Scientist: A phenylalanine on a helix, flanked by aliphatic and acidic residues, marks this site on a bacterial thioredoxin-like fold domain-containing protein. Our binder is an antibody Fv.

The target sequence is: MKIEVLGPGCPKCHDTFGKVRQVLDEVKLEAELVKITDVFEIIDKGISITPALIVEGEVKFQGRVPSIADIRNLLLEAKG

The starting Fv is: VH: QVQLVQSGAEVKKPGASVKVSCKASGYTFTDYGMHWVRQAPGQRLEWMGDITSSNYPTGYNQKFKGRVTITRDTSASTAYMELSSLRSEDTAVYYCARGYDGTLDSWGQGTLVTVSS VL: DIVMTQSPLSLPVTPGEPASISCRSRQSLVHRLGFTFFAWYLQKPGQSPQLLIYKVSDRASGVPDRFSGSGSGTDFTLKISRVEAEDVGVYYCFQILRGTSTFGGGTKLEIK

Modelled complex:
């Protein structure tokens, strides 16, 4: 499973990345966690508002910091 | 606190190469790109090129075609700019600058490179 | 390469008076999804450049509100509502695109 957290290194983007890492540890899910911070790479992925989360190539959200519960539900559904 | 500390001044002869280092601290080095900019005495700022947070250059200024190489060592939090086949007109102050959200938000102190015969 | 032309090249100003600096690009700087990565820098005498304005109109941290940026497409303006002695230096506009970033030629602001 590949998880991409997108955003320039702003506080909201750091918060989102930290929450995703926390939930991955909590649910014991093995994933490739990638942080994308280059603004042109973010635009190339069609993301216009950061922070954003992409799981297995699908944009799950953009433009807000998700809650721990939102991330947990997303990752558990992706797990299977 | 973001700091970019560059290597010291250098004196070179025409035809030589120079490699300037830029040691970063106070932030997660791998989350940001690095740009190199130079300024000849009394002249404007010139963008030379970059290296992204994903460890690749997006391009180099065509003025320097084939003479500039930008790299970084993420384990040392250090970026490098190497300029080869030096000419007297390459005498300038060379700056590194952190790339953030489409801008250059933090700058090094500059490194004077003097090319003279 | 995207040529950027600043005017004026030299700008003598009486303290307390407004100043305006123009930057024009040969082509539109609007990127995909509507982004414009355009910035203004100040280089004070003997110092490294410092960021003033980014994304056309956003002030960098610590930049006084007497500095404002505006513009779109090919025409951009930096305004200083009341010039102070500490504003002396050379102002540069800058655009950043993947592989084609350029600076303007600079505008030297002086107290007269």
């Amino acid at each position: 499973m590949k998880i991409e957290v997108l955003g320039p290194g702003c506080p909201k983007c750091h918060d989102t990345f930290g929450k995703v890492r926390q939930v991955l540890d909590e649910v014991k899910l093995e994933a490739e966690l990638v942080k994308i911070t280059d603004v042109f790479e973010i635009i190339d992925k069609g993301i216009s508002i950061t922070p954003a989360l992409i799981v297995e190539g699908e944009v799950k959200f953009q433009g807000r910091v998700p809650s721990i519960a939102d991330i947990r539900n997303l990752l558990l559904e992706a797990k299977g | 606190q973001v700091q970019l500390v560059q290597s010291g001044a250098e004196v070179k002869k025409p035809g030589a190469s120079v490699k300037v280092s830029c040691k970063a601290s106070g932030y997660t080095f791998t989350d940001y790109g690095m740009h190199w900019v130079r300024q000849a005495p009394g002249q404007r700022l010139e963008w030379m090129g970059d290296i992204t947070s994903s460890n690749y250059p997006t391009g180099y200024n065509q003025k320097f075609k084939g003479r500039v190489t930008i790299t970084r060592d993420t384990s040392a939090s250090t970026a490098y700019m190497e300029l080869s086949s030096l000419r007297s007109e390459d005498t300038a102050v060379y700056y590194c600058a952190r790339g953030y959200d489409g801008t250059l938000d933090s700058w090094g102190q500059g490194t004077l490179v003097t090319v003279s015969s | 390469d995207i040529v950027m032309t600043q005017s004026p090249l030299s700008l003598p100003v009486t303290p307390g008076e407004p100043a305006s600096i123009s930057c024009r690009s040969r082509q539109s700087l609007v990127h995909r999804l509507g982004f414009t990565f355009f910035a203004w820098y100040l280089q004070k005498p003997g110092q490294s450049p410092q960021l003033l304005i980014y994304k056309v109109s956003d002030r960098a941290s610590g930049v006084p509100d007497r500095f404002s940026g505006s513009g779109s497409g090919t025409d951009f303006t930096l305004k200083i509502s009341r010039v102070e002695a500490e504003d002396v230096g050379v102002y540069y506009c800058f655009q950043i695109l993947r592989g084609t970033s350029t600076f303007g030629g600079g505008t030297k602001l002086e107290i007269k």

How do they meet?

Colleague: All the structures and binding effects here are computed, not measured. Numbering runs sequentially along each chain. That phenylalanine, target Phe40, forms a hydrophobic patch with Val39 and Ile43, which the light-chain loops cover. Light-chain Arg98 pairs with target Asp38 and Asp44, while the heavy-chain loops reach target Pro8, Gly9, Lys35, Thr37, Asp38 and Glu41.

Scientist: Is the heavy-chain Gly99Glu variant expected to keep, gain or lose binding?

Colleague: It is predicted to gain binding, and becomes our baseline. This CDR-H3 glycine has no steady target contact, and the glutamate sits near target Asp38, where like charges should repel. Light-chain Arg32 gains a hydrogen bond to the backbone of target Asp44, while heavy-chain Thr52 leaves target Asp38. These contacts don't readily explain the gain.

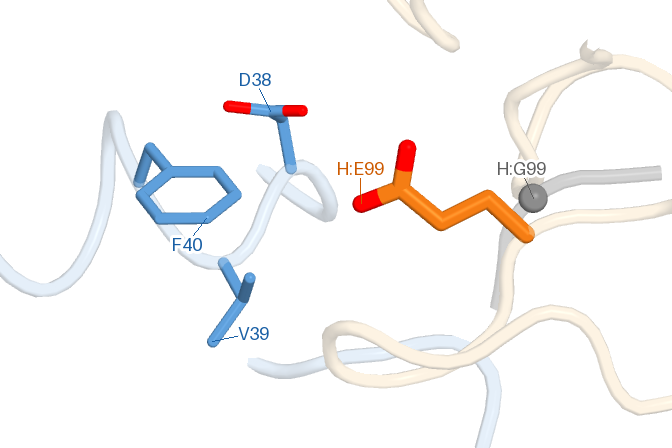
Heavy-chain Gly99Glu is shown with the old residue gray, the new one orange, and target Asp38, Val39 and Phe40 blue. Each close-up shows one of several predicted models, with close polar atoms joined by dashes; some don't hold up in repeat predictions, and the text doesn't count them.

Scientist: Would swapping the baseline for the light-chain Leu33Tyr variant improve our hit?

Colleague: No, the prediction is a lateral change, so leucine stays. Either CDR-L1 side chain lies against target Ile43, Gly46 and Ser48. Tyrosine adds a hydrogen bond to the Gly46 backbone, and heavy-chain Thr52 returns to target Asp38, but light-chain Arg32 loses its new bond. The gains and the loss may cancel.

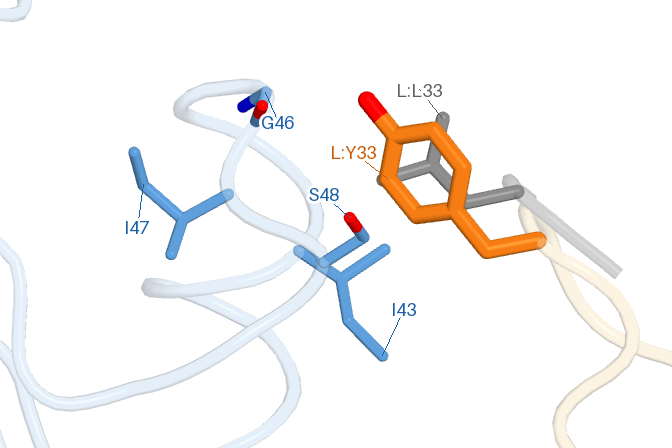
Light-chain Leu33Tyr appears beside target Ile43, Gly46, Ile47 and Ser48.

Scientist: What's the binding outcome of light-chain Leu97Gly?

Colleague: A predicted improvement, which is carried forward. Both residues only graze target Phe40 from CDR-L3. Contacts actually disappear: heavy-chain Asp31 stops packing against target Thr37, heavy-chain Ser53 loses a hydrogen bond to the target Asp38 backbone, and light-chain Ile96 eases off Phe40. Perhaps glycine lets the loop settle more comfortably, but the contacts don't account for it.

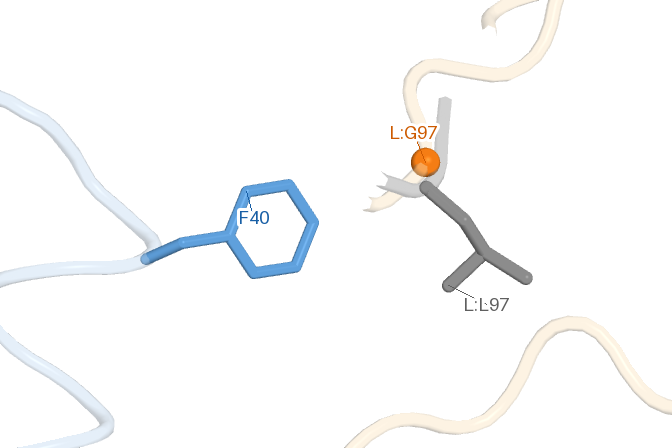
Light-chain Leu97Gly is drawn with target Phe40.

Scientist: If we swap in heavy-chain Asp31Tyr with light-chain His31Trp, does the binder hold on any differently?

Colleague: Yes, its modelled hold is far weaker, and the baseline stands. In CDR-H1, Asp31 forms a salt bridge with target Lys35. Tyrosine keeps the backbone hydrogen bond to target Thr37 and rests against His14 and Lys35, but has no charge to offer. In CDR-L1, tryptophan meets target Phe40 as histidine does. The lost ion pair is a plausible cause, though the added bulk at either position could also matter.

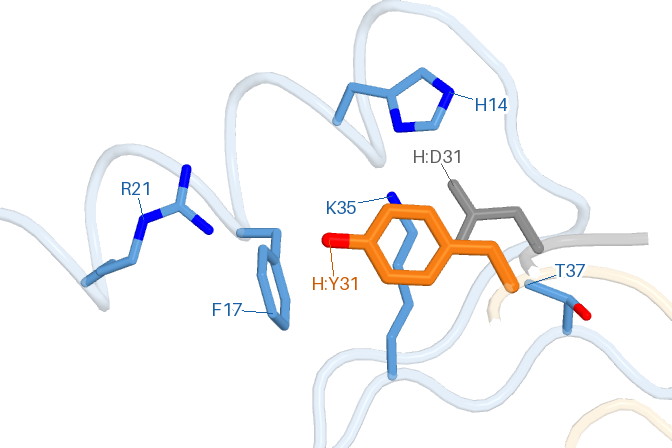
Heavy-chain Asp31Tyr is shown among target His14, Phe17, Arg21, Lys35 and Thr37.

Scientist: Should heavy-chain Thr52Asn with heavy-chain Asp101Leu keep, gain or lose binding?

Colleague: It is expected to lose a great deal, so neither is kept. Thr52 in CDR-H2 sits against target Asp38, which asparagine hardly reaches. Leucine preserves the CDR-H3 aspartate's contact with target Pro8 while removing its charge. Heavy-chain Tyr56 also loses its hydrogen bond to target Glu41. The polar contacts seem disturbed, but we can't assign that to one substitution.

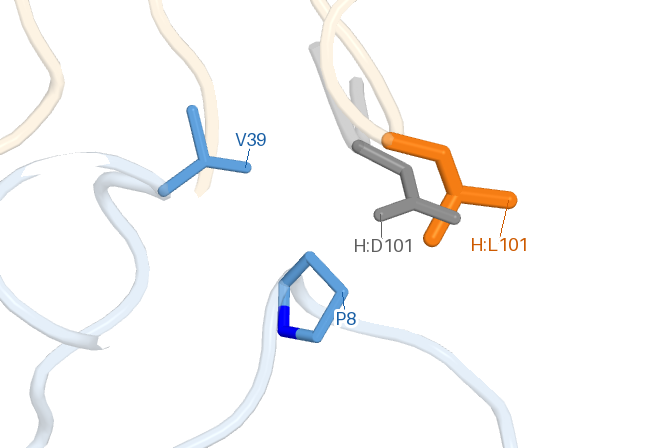
Heavy-chain Asp101Leu appears next to target Pro8 and Val39.

Scientist: Would heavy-chain Asp31Gly plus heavy-chain Asp101Tyr improve on the baseline?

Colleague: No, it is a large predicted setback. The variant has no reliable bound arrangement, so its contacts are unknown. Glycine cannot supply the salt bridge to target Lys35, and tyrosine needs more room than aspartate beside target Pro8. Either could contribute.

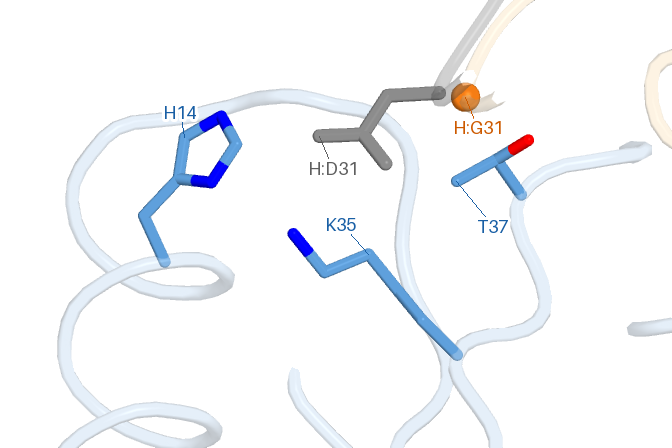
Heavy-chain Asp31Gly is drawn with target His14, Lys35 and Thr37.

Scientist: What happens to binding with heavy-chain Asp31Asn and heavy-chain Tyr100Ile?

Colleague: A steep computed reduction, again without a trustworthy placement. Asparagine has roughly aspartate's shape but lacks the charge that complements target Lys35. Isoleucine replaces the CDR-H3 ring lying over target Pro8 and Gly9. Aromatic faces often suit proline, so both substitutions may remove something useful.

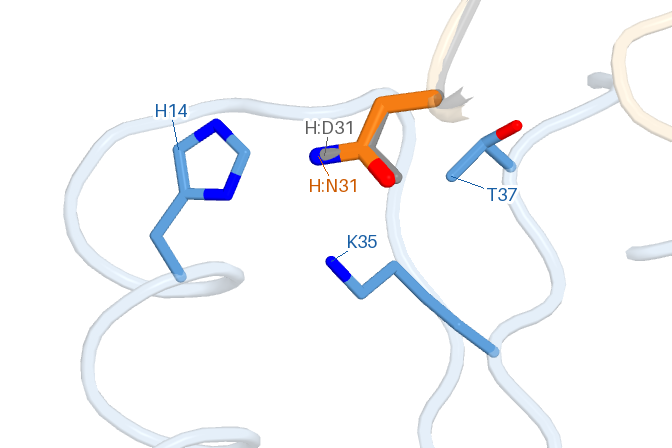
Heavy-chain Asp31Asn, laid onto the earlier design's pose, is shown with target His14, Lys35 and Thr37.

Scientist: Does light-chain Phe37Tyr change the binder's hold?

Colleague: Yes, it is predicted to lose much of its hold. Both CDR-L1 rings contact target Val39, Phe40 and Ile43, so the partners alone don't explain it. My inference is that the extra hydroxyl is costly to bury in this hydrophobic patch, or simply doesn't fit.

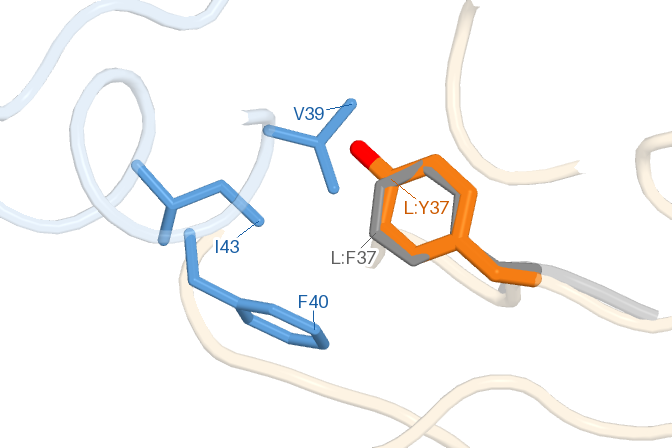
Light-chain Phe37Tyr faces target Val39, Phe40 and Ile43.

Scientist: Is light-chain Gly97Phe likely to keep, gain or lose binding?

Colleague: Likely to lose it, by the prediction, so glycine stays. Glycine brushes target Phe40, whereas phenylalanine finds no lasting partner. Packing returns between heavy-chain Asp31 and target Thr37, and between light-chain Ile96 and target Phe40, without rescuing the variant. Since glycine beats both leucine and phenylalanine, this position may need smallness or backbone freedom.

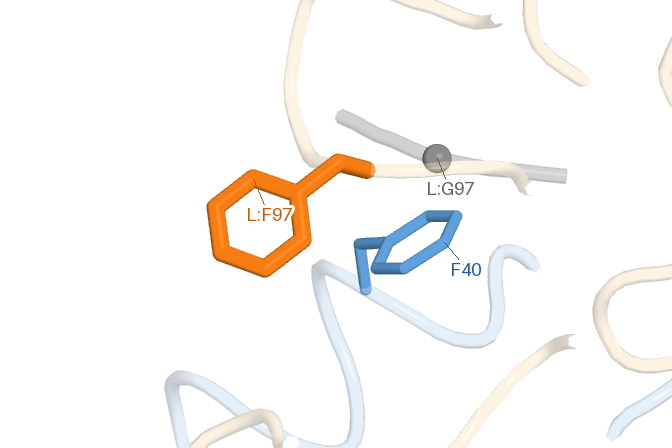
Light-chain Gly97Phe is shown with target Phe40.

Scientist: Would moving to heavy-chain Asp101Gly improve our hit?

Colleague: No, a setback is expected. Aspartate rests against target Pro8, while glycine only skims Pro8 and Val39, although heavy-chain Asp31 regains packing with target Thr37. This single substitution suggests that the aspartate is useful, through either its contact or its effect on CDR-H3 shape.

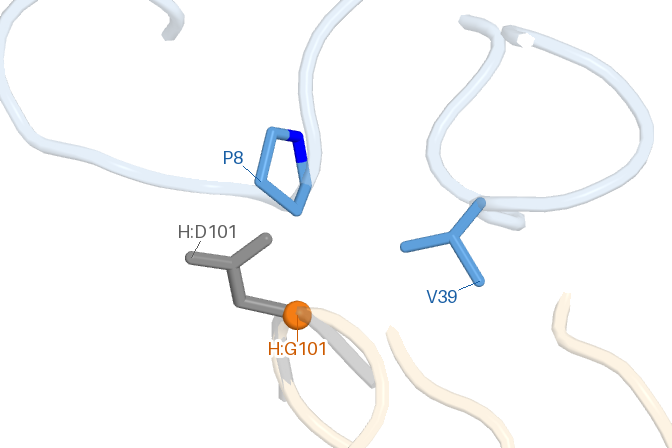
Heavy-chain Asp101Gly appears with target Pro8 and Val39.

Scientist: What's the outcome of heavy-chain Tyr32Gln together with light-chain Phe37Ile?

Colleague: A large reduction in predicted binding. The CDR-H1 tyrosine hydrogen-bonds to the backbone of target Gly9, whereas glutamine merely grazes target Thr37. The light-chain isoleucine keeps target Val39 and Phe40 but misses Ile43. The bond from heavy-chain Tyr56 to target Glu41 goes too. Both rings may supply necessary reach, but their shares can't be separated.

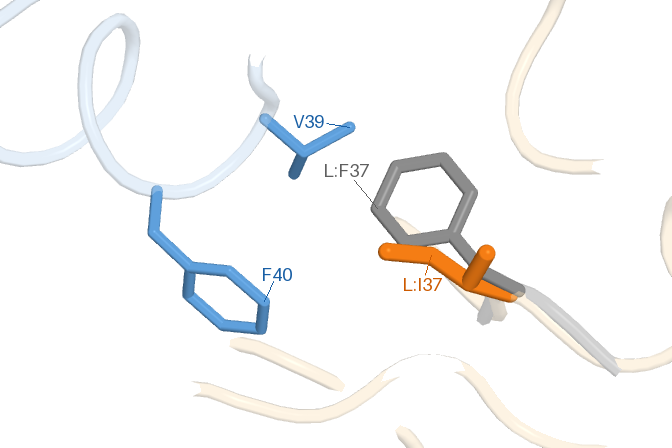
Light-chain Phe37Ile is shown near target Val39 and Phe40, with the old binder laid onto the new pose.

Scientist: With heavy-chain Tyr56Trp, does the binder hold on differently?

Colleague: Yes, it is modelled to hold less well. This CDR-H2 tyrosine both lies against target Glu41 and hydrogen-bonds to it. Tryptophan contacts target Phe40 instead, as light-chain Ile96 now does, while heavy-chain Tyr100 loses target Pro8. Extra hydrophobic contact apparently doesn't repay those losses.

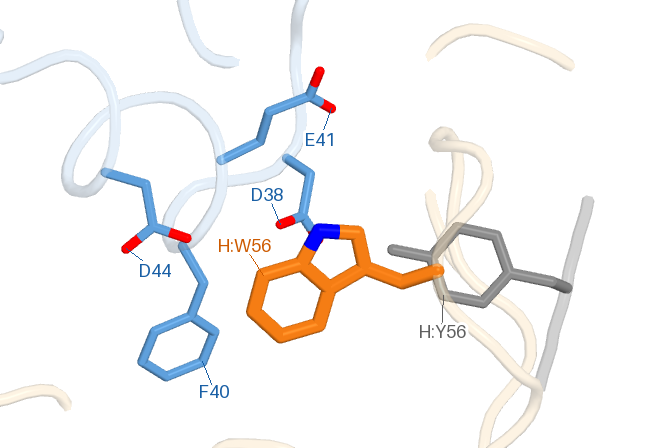
Heavy-chain Tyr56Trp is shown with target Asp38, Phe40, Glu41 and Asp44, the old binder laid onto the new pose.

Scientist: Do you expect light-chain Arg98Thr to keep, gain or lose binding?

Colleague: The prediction is a heavy loss. In the baseline, this CDR-L3 arginine lies against target Phe40 and forms a salt bridge with Asp44. The variant can't be placed with confidence, but short, neutral threonine seems ill suited to either job.

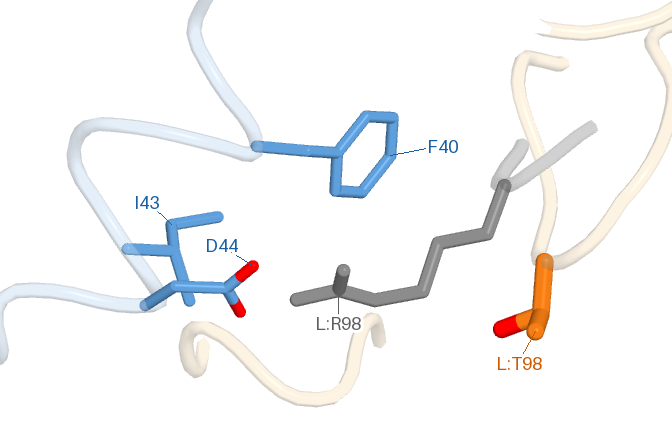
Light-chain Arg98Thr, laid onto the earlier design's pose, appears with target Phe40, Ile43 and Asp44.

Scientist: Would heavy-chain Asp101Arg with light-chain Arg98Phe be an upgrade?

Colleague: No, it is a severe computed setback, with no dependable pose. Phenylalanine might still meet target Phe40 but cannot form the ion pair with Asp44. The heavy-chain substitution adds length and reverses the charge beside target Pro8. Either or both could be responsible.

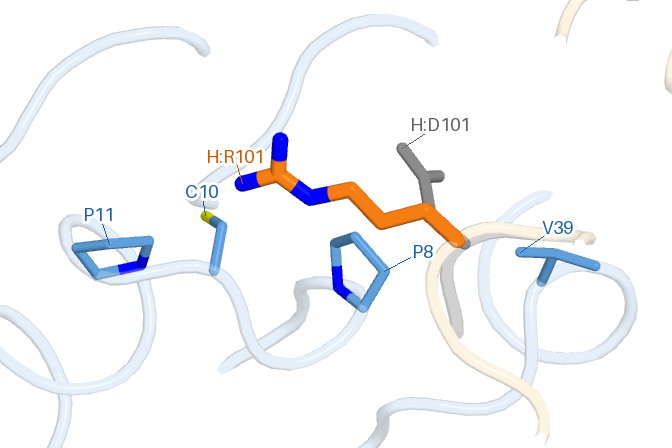
Heavy-chain Asp101Arg, laid onto the earlier design's pose, is drawn with target Pro8, Cys10, Pro11 and Val39.

Scientist: What's the binding outcome of light-chain Leu33Tyr with light-chain Ile96His?

Colleague: A predicted improvement, and both join the baseline. Leu33 at this stage contacts target Gly46, Ile47 and Ser48, and tyrosine keeps these while adding Ile43. In CDR-L3, histidine settles against target Phe40, which isoleucine scarcely reaches. The rings may cover the patch more fully. Leu33Tyr alone is neutral on an earlier baseline, which hints at a role for histidine, but no variant isolates it.

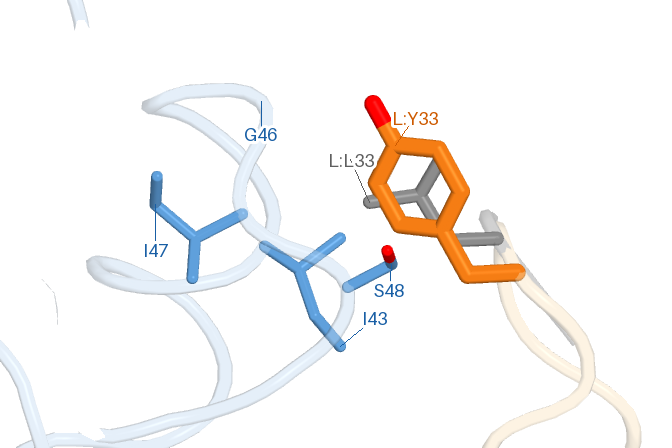
Light-chain Leu33Tyr is shown against target Ile43, Gly46, Ile47 and Ser48.

Scientist: If we swap in light-chain Arg98Tyr, does the hold change?

Colleague: Yes, the predicted hold is far weaker, so arginine stays. Tyrosine still contacts target Phe40, and both touches and hydrogen-bonds to Asp44, but the salt bridge is gone. Together with the threonine variant, this suggests that positive charge matters here and a neutral hydrogen bond cannot replace it.

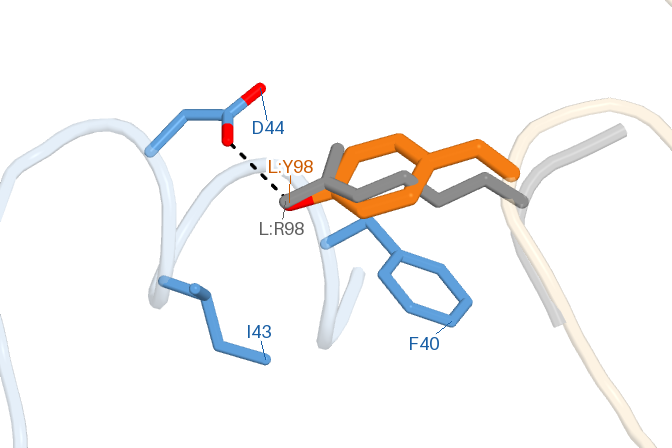
Light-chain Arg98Tyr appears beside target Phe40, Ile43 and Asp44.

Scientist: Which design comes out best overall?

Colleague: The one carrying heavy-chain Gly99Glu and light-chain Leu33Tyr, Ile96His and Leu97Gly. It is predicted to bind far better than the start, with a confidently modelled interface.

Its sequence is: VH: QVQLVQSGAEVKKPGASVKVSCKASGYTFTDYGMHWVRQAPGQRLEWMGDITSSNYPTGYNQKFKGRVTITRDTSASTAYMELSSLRSEDTAVYYCAREYDGTLDSWGQGTLVTVSS VL: DIVMTQSPLSLPVTPGEPASISCRSRQSLVHRYGFTFFAWYLQKPGQSPQLLIYKVSDRASGVPDRFSGSGSGTDFTLKISRVEAEDVGVYYCFQHGRGTSTFGGGTKLEIK

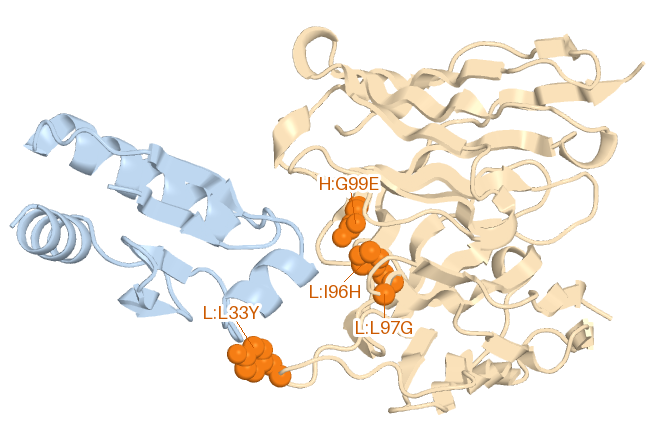
The whole final complex shows the target pale blue, the binder pale orange, and side chains that differ from the start as orange spheres.

Scientist: So what does this target want from a binder?

Colleague: The predictions favor rings around its hydrophobic patch: light-chain Phe37 against target Val39, Phe40 and Ile43, light-chain His31 and His96 on Phe40, and light-chain Tyr33 and Phe35 over target Ile43 and Ser48. Alongside, they favor a long cation at light-chain 98 for target Asp44, and glycine at light-chain 97.

On the heavy-chain side, they favor Tyr56 bonding to target Glu41 and Asp101 beside target Pro8. Heavy-chain Glu99 also helps, for unclear reasons. Heavy-chain Asp31 pairing with target Lys35, and heavy-chain Tyr32 and Tyr100 on the target's Pro8 loop, look worth keeping, though that evidence comes from paired substitutions.

They argue against neutralizing the salt bridges, adding a hydroxyl at light-chain 37, putting bulk at light-chain 97, or trading the bond to target Glu41 for a larger ring.